Researcher: The target is signal recognition particle 19 kDa protein from Thermogladius calderae: MSREYEKRKVVIYPHYIDCSSTRSEGRRVPKSLCVPNPTLEEIEKAARRLGFEVEVEADKKYPRMWRKAGRVVVNKVFSKTRLLKLISMELKKTRG

The starting nanobody, numbered sequentially along its chain, is: QVQLVESGGGSVQAGGSLRLSCAASGSISSFHTLGWFRQAPGKEREGVAALYTKLNIPYYANSVKGRFTVSLDNAKNTVYLQMNSLKPEDTALYYCAASSRVVSISDGPSAWNYWGQGTQVTVSA

Predicted complex (target, then binder):
Amino acid sequence: MSREYEKRKVVIYPHYIDCSSTRSEGRRVPKSLCVPNPTLEEIEKAARRLGFEVEVEADKKYPRMWRKAGRVVVNKVFSKTRLLKLISMELKKTRG
Amino acid sequence: QVQLVESGGGSVQAGGSLRLSCAASGSISSFHTLGWFRQAPGKEREGVAALYTKLNIPYYANSVKGRFTVSLDNAKNTVYLQMNSLKPEDTALYYCAASSRVVSISDGPSAWNYWGQGTQVTVSA
């Protein structure tokens, strides 16, 4: 019996965690876990402190300012829901 | 420098149980992931179970869910694999593994930094 190993990634946008986003605007964590205006750098550092392998992808297309929302990409180990909760908790610790 | 030493392998009849141990020579808390792989003759080494050490979160291959349990004893610097309801297809050389990063058992063996030498588990019909 063979097993197929597949490397998968989870994409995290700041609006998934942002207190200023509503659920319909894309927030994926409850308000009890949200963080106001999280930056890509803060999310990257939080994921790295948790031990994840992390890449940051920024949108560099200059004429599309409203498309500046970059994203953080990590190896999939946990569900997106669990990962977002872990990162949100880590961000809250950092912000104090 | 970290060394991983497995123990607890052996022979058992189908339906039986075994507990594998993996003792670490260095601080086991320095790893984000501790896990177990296995390799049957003629097959690729495959992930079985792993533990995210920061929050003690286990995860398993589908083939062993509900039968195997991974756990950590920080005081003894040892990770365990409790194997229940064993089947002949569980027969393999079992390896303890560790990573300095959070990794998936689905990422394959190359994502893991440290390996034990293995302990044989044989399950007879």
């Amino acid at each position: 019996m063979s097993r197929e190993y597949e490397k998968r990634k989870v994409v995290i946008y700041p609006h998934y965690i942002d207190c200023s986003s509503t659920r319909s605007e894309g927030r994926r964590v409850p308000k009890s876990l949200c963080v106001p205006n999280p930056t890509l750098e803060e999310i990257e550092k939080a994921a790295r402190r948790l031990g994840f392998e992390v890449e940051v992808e920024a949108d560099k297309k200059y004429p599309r300012m409203w498309r500046k929302a970059g994203r953080v990409v990590v190896n999939k180990v946990f569900s997106k829901t669990r990962l977002l909760k872990l990162i949100s908790m880590e961000l809250k610790k950092t912000r104090g | 420098q970290v060394q991983l030493v497995e123990s607890g392998g052996g022979s058992v009849q189908a339906g039986g149980s075994l507990r594998l141990s993996c003792a670490a020579s260095g601080s086991i808390s320095s790893f984000h992931t501790l896990g177990w792989f296995r390799q049957a003759p003629g097959k690729e080494r495959e992930g079985v179970a792993a533990l995210y050490t920061k929050l003690n979160i286990p995860y398993y291959a589908n083939s062993v869910k509900g039968r195997f349990t991974v756990s950590l004893d920080n005081a003894k610097n040892t990770v365990y694999l409790q194997m229940n309801s064993l089947k002949p297809e569980d027969t393999a050389l079992y390896y303890c593994a560790a990573s300095s990063r959070v990794v998936s058992i689905s990422d394959g063996p190359s994502a893991w930094n440290y390996w034990g030498q293995g302990t044989q588990v044989t399950v007879s019909a």

Where does it sit?

Modeller: Against target helix residues Leu50, Arg82 and Leu86 and loop residues Gly51, Phe52, Val77 and Phe78. Every structure and binding outcome here is computed, not measured. Each trial edits the template, the best design so far.

Researcher: The first trial pairs V102I and G108N in CDR3. Val102 packs against target Gly51, Phe52 and Val77, with a backbone hydrogen bond to Gly51; Gly108 has no steady partner. Would this beat the template?

Modeller: Probably not; it is predicted to fall short. Ile102 adds target Phe78 and Asn75 contacts, while binder Tyr52 loses its hydrogen bond to target Leu50 and Tyr59 loses its packing. These mixed changes don't settle the cause.

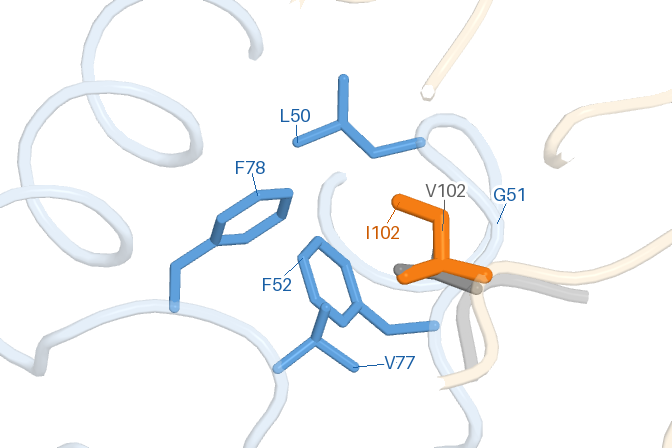
V102I near target Gly51, Phe52 and Val77, with the old side chain gray, the new one orange and the target blue. Here and below, any dashes link polar atoms that lie close in one sampled model; a bond that most other predictions lack is treated as absent in the text.

Researcher: S106N changes a CDR3 serine with no steady contact. Stronger or weaker?

Modeller: Neither; predicted binding is equivalent. Asn106 only grazes target Arg8, probably too lightly to matter.

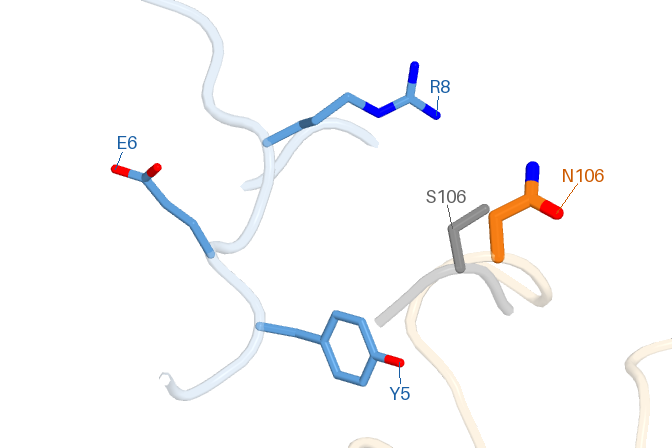
S106N near target Tyr5, Glu6 and Arg8.

Researcher: I57L replaces a CDR2 residue resting on target Arg82, and V102F replaces the valine against Gly51. Should I worry about binding?

Modeller: Yes, it is predicted to worsen greatly, with no reliable placement on the target. Phenylalanine may crowd the target loop, though either edit could be responsible.

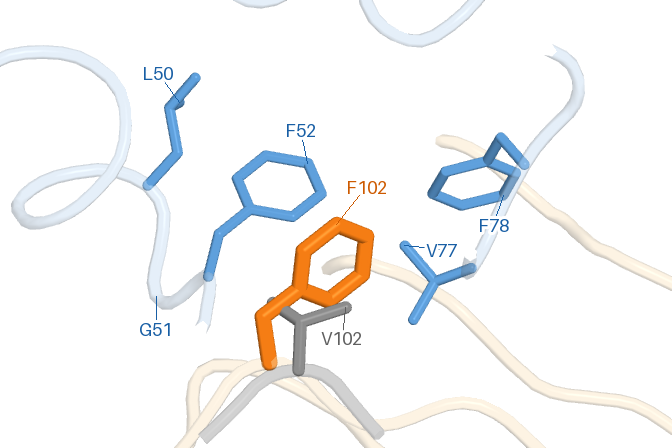
V102F near target Gly51, Phe52 and Val77.

Researcher: V102P changes that same valine, and S106D the free serine. Keep or drop?

Modeller: Drop; predicted binding suffers badly, and the pose becomes uncertain. Proline lacks a backbone NH, which could disrupt pairing with target Gly51, but Asp106 may contribute.

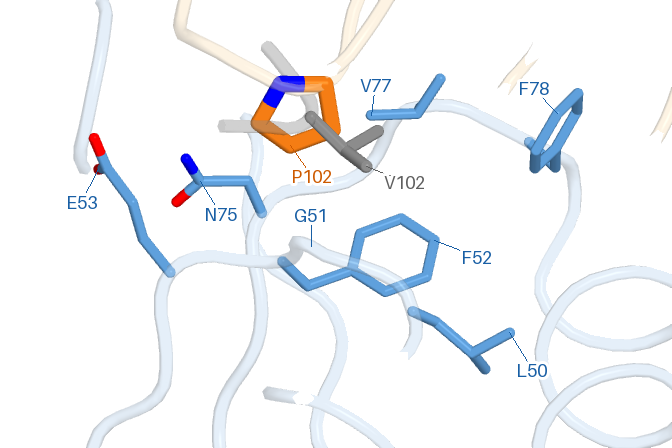
V102P near target Gly51, Phe52 and Asn75.

Researcher: Take Y59R in CDR2 and S104E in CDR3. Both original residues touch target Val77, and Tyr59 also touches Phe78. Gain, loss or no change?

Modeller: A predicted loss. Arg59 hydrogen-bonds to Val77's backbone and still meets Phe78, while Glu104 rests on Val77. Charges may suit this hydrophobic patch poorly.

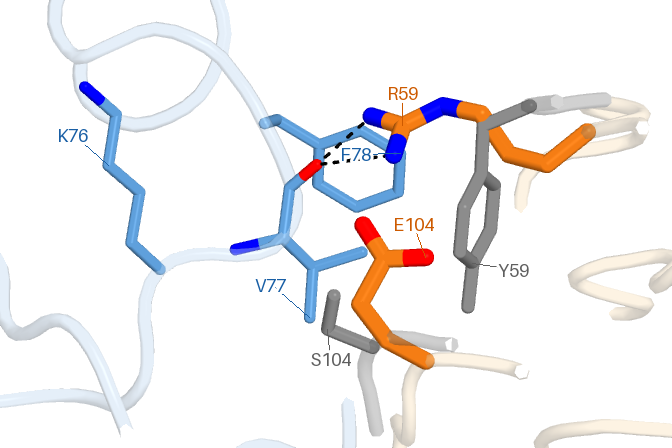
Y59R and S104E near target Lys76, Val77 and Phe78.

Researcher: CDR2's Leu55 packs against target Leu86, and CDR3's Val103 brushes Val77. What do L55V and V103A do to engagement?

Modeller: Probably nothing. Both smaller residues keep those contacts, though binder Ser104 leaves Val77. A shorter hydrophobic side chain apparently suffices against Leu86.

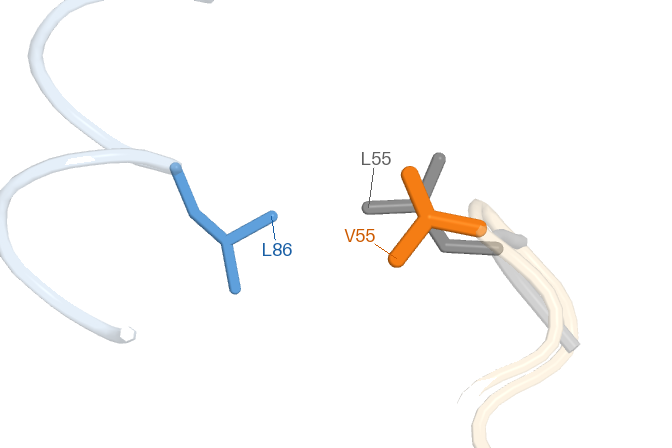
L55V near target Leu86.

Researcher: V102T and G108D change the valine against target Gly51 and the unpartnered glycine. Would they beat the template?

Modeller: Most likely, yes, and this becomes the template. Thr102 keeps valine's contacts and adds hydrogen bonds to target Leu50's backbone and Asn75, while Asp108 packs against target Tyr5. Threonine offers valine's shape plus a hydroxyl, which plausibly suits exposed backbone, but neither edit is isolated. Binder Tyr52 and Tyr59 lose the same contacts as in the first trial, so those seem dispensable.

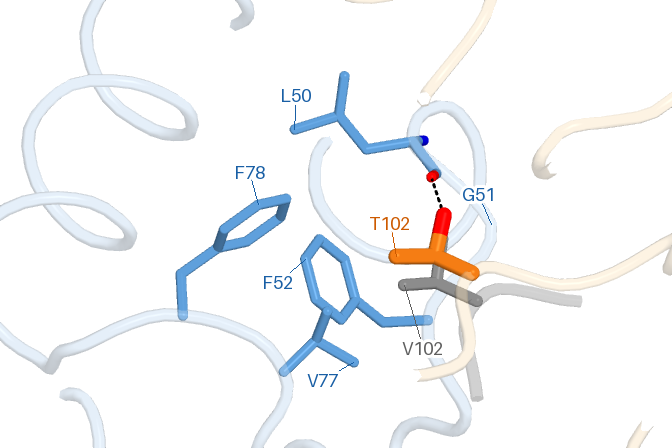
V102T near target Leu50, Gly51 and Phe52.

Researcher: T102Y alone replaces that hydrogen-bonded threonine. Stronger or weaker?

Modeller: Far weaker in the prediction, with no dependable pose. As with phenylalanine, the ring is probably too bulky for this close approach to the target.

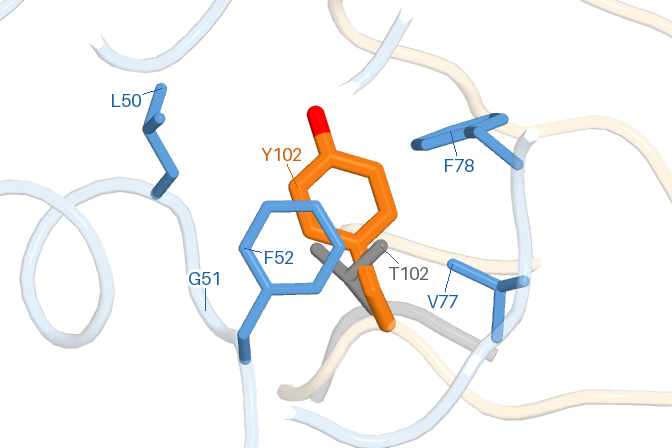
T102Y near target Leu50, Gly51 and Phe52.

Researcher: Ile57 now packs against target Phe78 and Arg82. Is I57K cause for concern?

Modeller: Yes, predicted binding falls sharply and the placement is unresolved. Lysine would put a positive charge beside Arg82 and give up isoleucine's branched hydrophobic shape; either could matter.

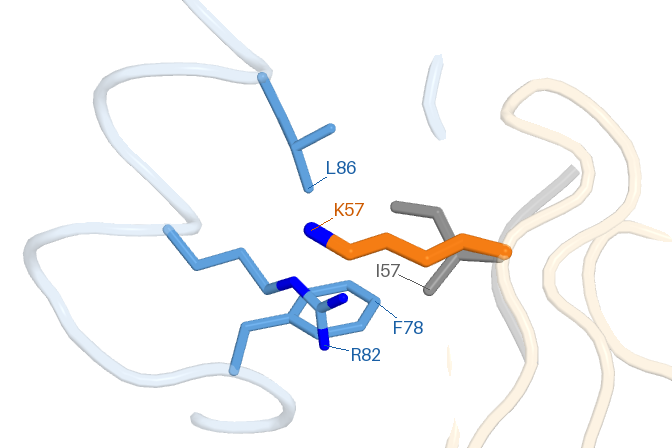
I57K near target Phe78, Arg82 and Leu86, with the variant laid onto the earlier design's pose.

Researcher: Y52L replaces the CDR2 tyrosine covering target Val77 and Phe78, and T102P the threonine against Gly51. Keep or drop?

Modeller: Drop; modelled binding is much poorer, without a trustworthy pose. Losing the ring and disturbing the backbone pairing are both plausible causes.

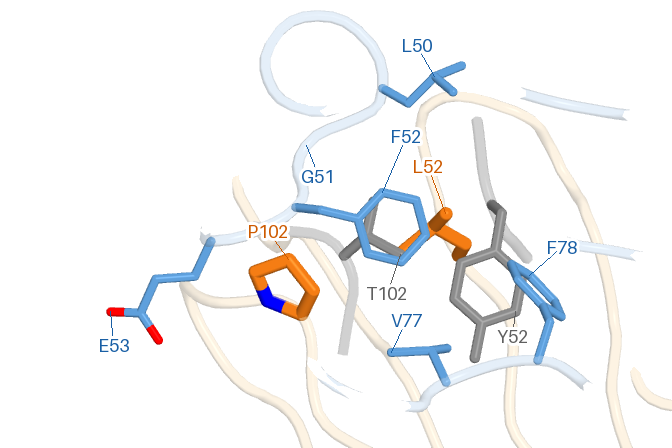
Y52L and T102P near target Gly51, Val77 and Phe78.

Researcher: Say we make only Y52I, at that tyrosine on Val77 and Phe78. Gain or loss?

Modeller: A predicted loss. Ile52 reaches only Phe78, binder His32 loses its hydrogen bond to target Leu50, and Leu55 loses its packing, despite new contacts elsewhere. The broad ring probably helps seat neighbouring residues.

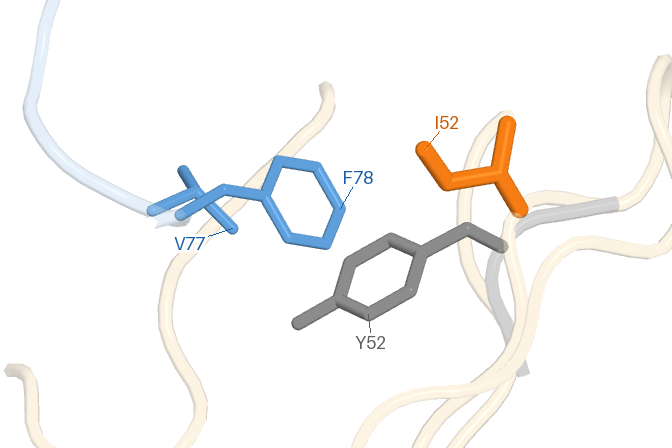
Y52I near target Val77 and Phe78.

Researcher: Y52G changes the same tyrosine, and V103I the valine brushing target Val77. What happens to engagement?

Modeller: Probably much weaker engagement, with no convincing pose. Removing the side chain would leave the hydrophobic patch uncovered, though Ile103's share is unknown.

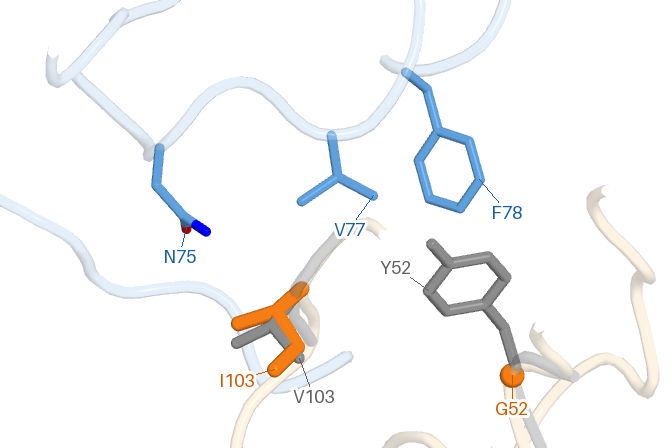
Y52G and V103I near target Asn75, Val77 and Phe78, with the variant laid onto the earlier design's pose.

Researcher: D107S replaces a CDR3 aspartate that grazes target Tyr5. Would it beat the template?

Modeller: Most likely, yes, so it carries forward. Ser107 lightly touches target Tyr5 and Glu6, and binder Ser106 gains a backbone-to-backbone hydrogen bond with Glu6. Removing a negative charge near that glutamate may let the loop settle closer.

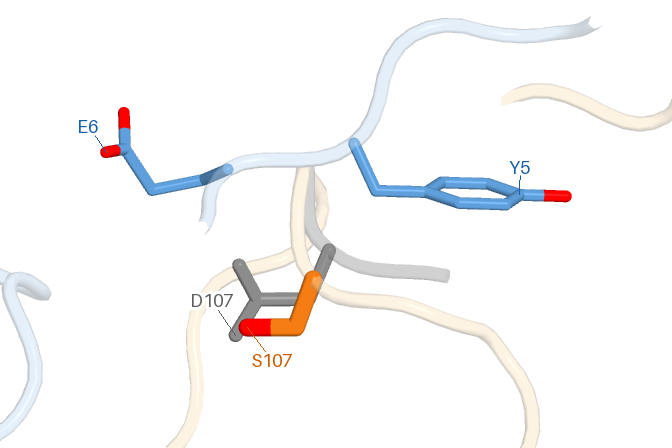
D107S near target Tyr5 and Glu6.

Researcher: S107G changes that lightly touching serine, and P109Y a CDR3 proline packed against target Tyr5. Stronger or weaker?

Modeller: Much weaker, as modelled. Neither new residue holds a steady contact, Ser106's bond to Glu6 disappears, and Asp108 leaves Tyr5. The loop may have lost the shape that fits there.

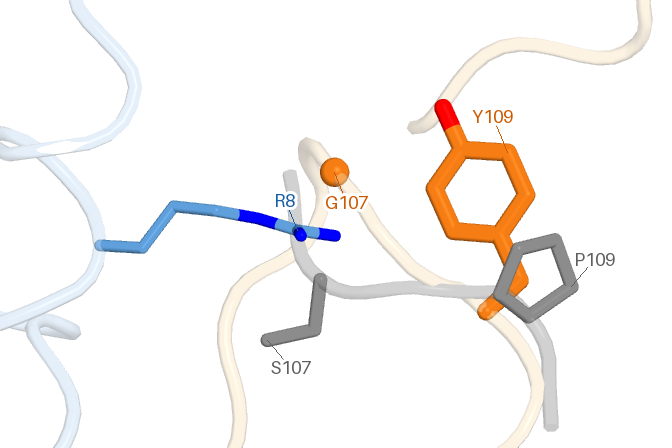
S107G and P109Y near target Arg8, with the old binder laid onto the new pose.

Researcher: CDR1's His32 hydrogen-bonds to target Leu50's backbone and packs against Leu50 and Gly51; Ser106 pairs with Glu6. Should H32V with S106K worry me?

Modeller: Yes, predicted binding worsens greatly. Val32 only skims Leu50, whereas Lys106 keeps the backbone bond. That suggests the histidine is the costlier loss, since valine's side chain cannot hydrogen-bond, though the edits aren't separated.

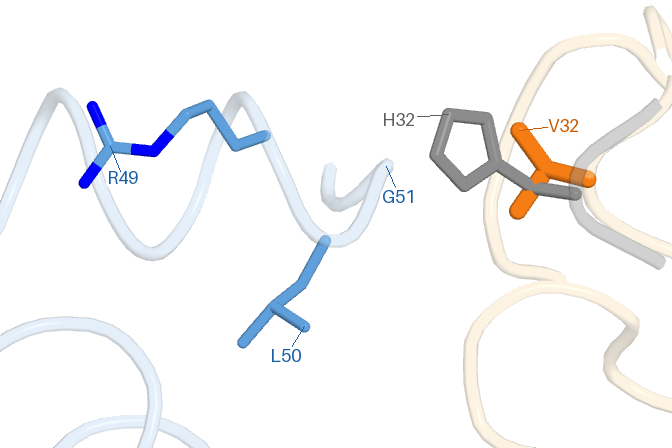
H32V near target Arg49, Leu50 and Gly51.

Researcher: Now S107G alone, at the serine brushing target Tyr5 and Glu6. Keep or drop?

Modeller: Either way; predicted binding doesn't shift, and the template stays. Gly107 keeps both light contacts, so the hydroxyl seems unnecessary. This implicates P109Y in the earlier pair, alone or together with the glycine.

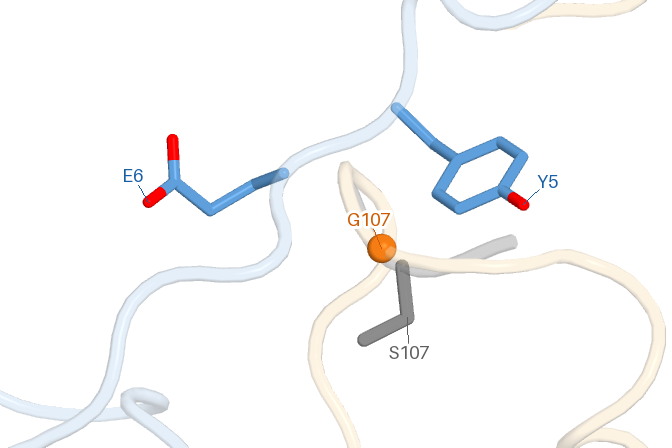
S107G near target Tyr5 and Glu6.

Researcher: In CDR3, Ser100 has no steady partner, and Arg101 grazes target Gly51, Phe52 and Glu53. With S100Y and R101K, gain or loss?

Modeller: A predicted gain, making this the template. Tyr100 has no steady partner either, and Lys101 just brushes Gly51, so their contacts don't explain it.

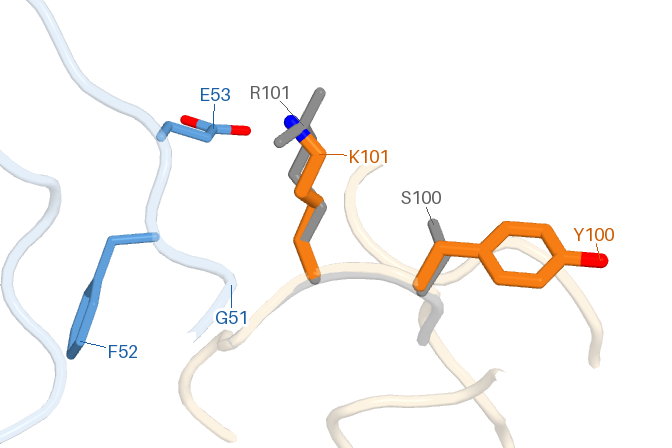
S100Y and R101K near target Gly51, Phe52 and Glu53.

Researcher: Which design is best overall?

Modeller: That one, carrying S100Y, R101K, V102T, D107S and G108D: QVQLVESGGGSVQAGGSLRLSCAASGSISSFHTLGWFRQAPGKEREGVAALYTKLNIPYYANSVKGRFTVSLDNAKNTVYLQMNSLKPEDTALYYCAASYKTVSISSDPSAWNYWGQGTQVTVSA

It is predicted to bind far better than the start, with a confidently modelled interface. Its framework residues Glu44 and Arg45 also hydrogen-bond to target Arg3.

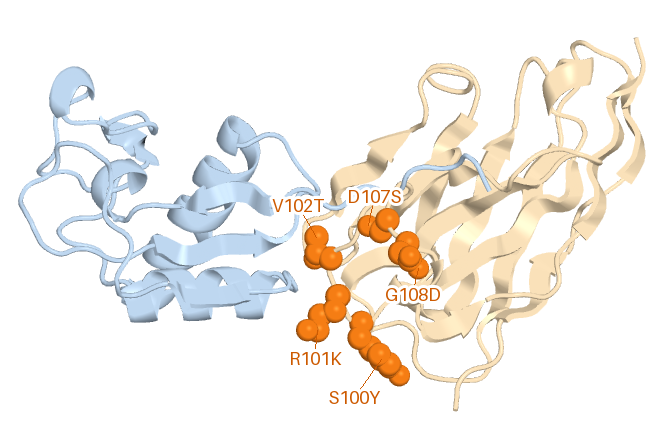
The final complex, with the target pale blue, the binder pale orange and side chains differing from the start as orange spheres.

Researcher: What does this target want from a binder?

Modeller: The predictions favor a compact residue at binder position 102, with threonine in the best design, pairing with target Gly51 and hydrogen-bonding to Leu50. They favor histidine at 32 for that same backbone, tyrosine at 52 over Val77 and Phe78, leucine or valine at 55 against Leu86, and keeping isoleucine at 57. Near target Tyr5 and Glu6, they favor backbone pairing from 106, a small uncharged residue at 107, and Asp108 and Pro109 against the ring.

They argue against aromatics at 102, shrinking Tyr52 and lysine at 57. On evidence from paired edits only, they also disfavor proline at 102, tyrosine at 109, and adding charges at 59 and 104 beside the target's hydrophobic patch.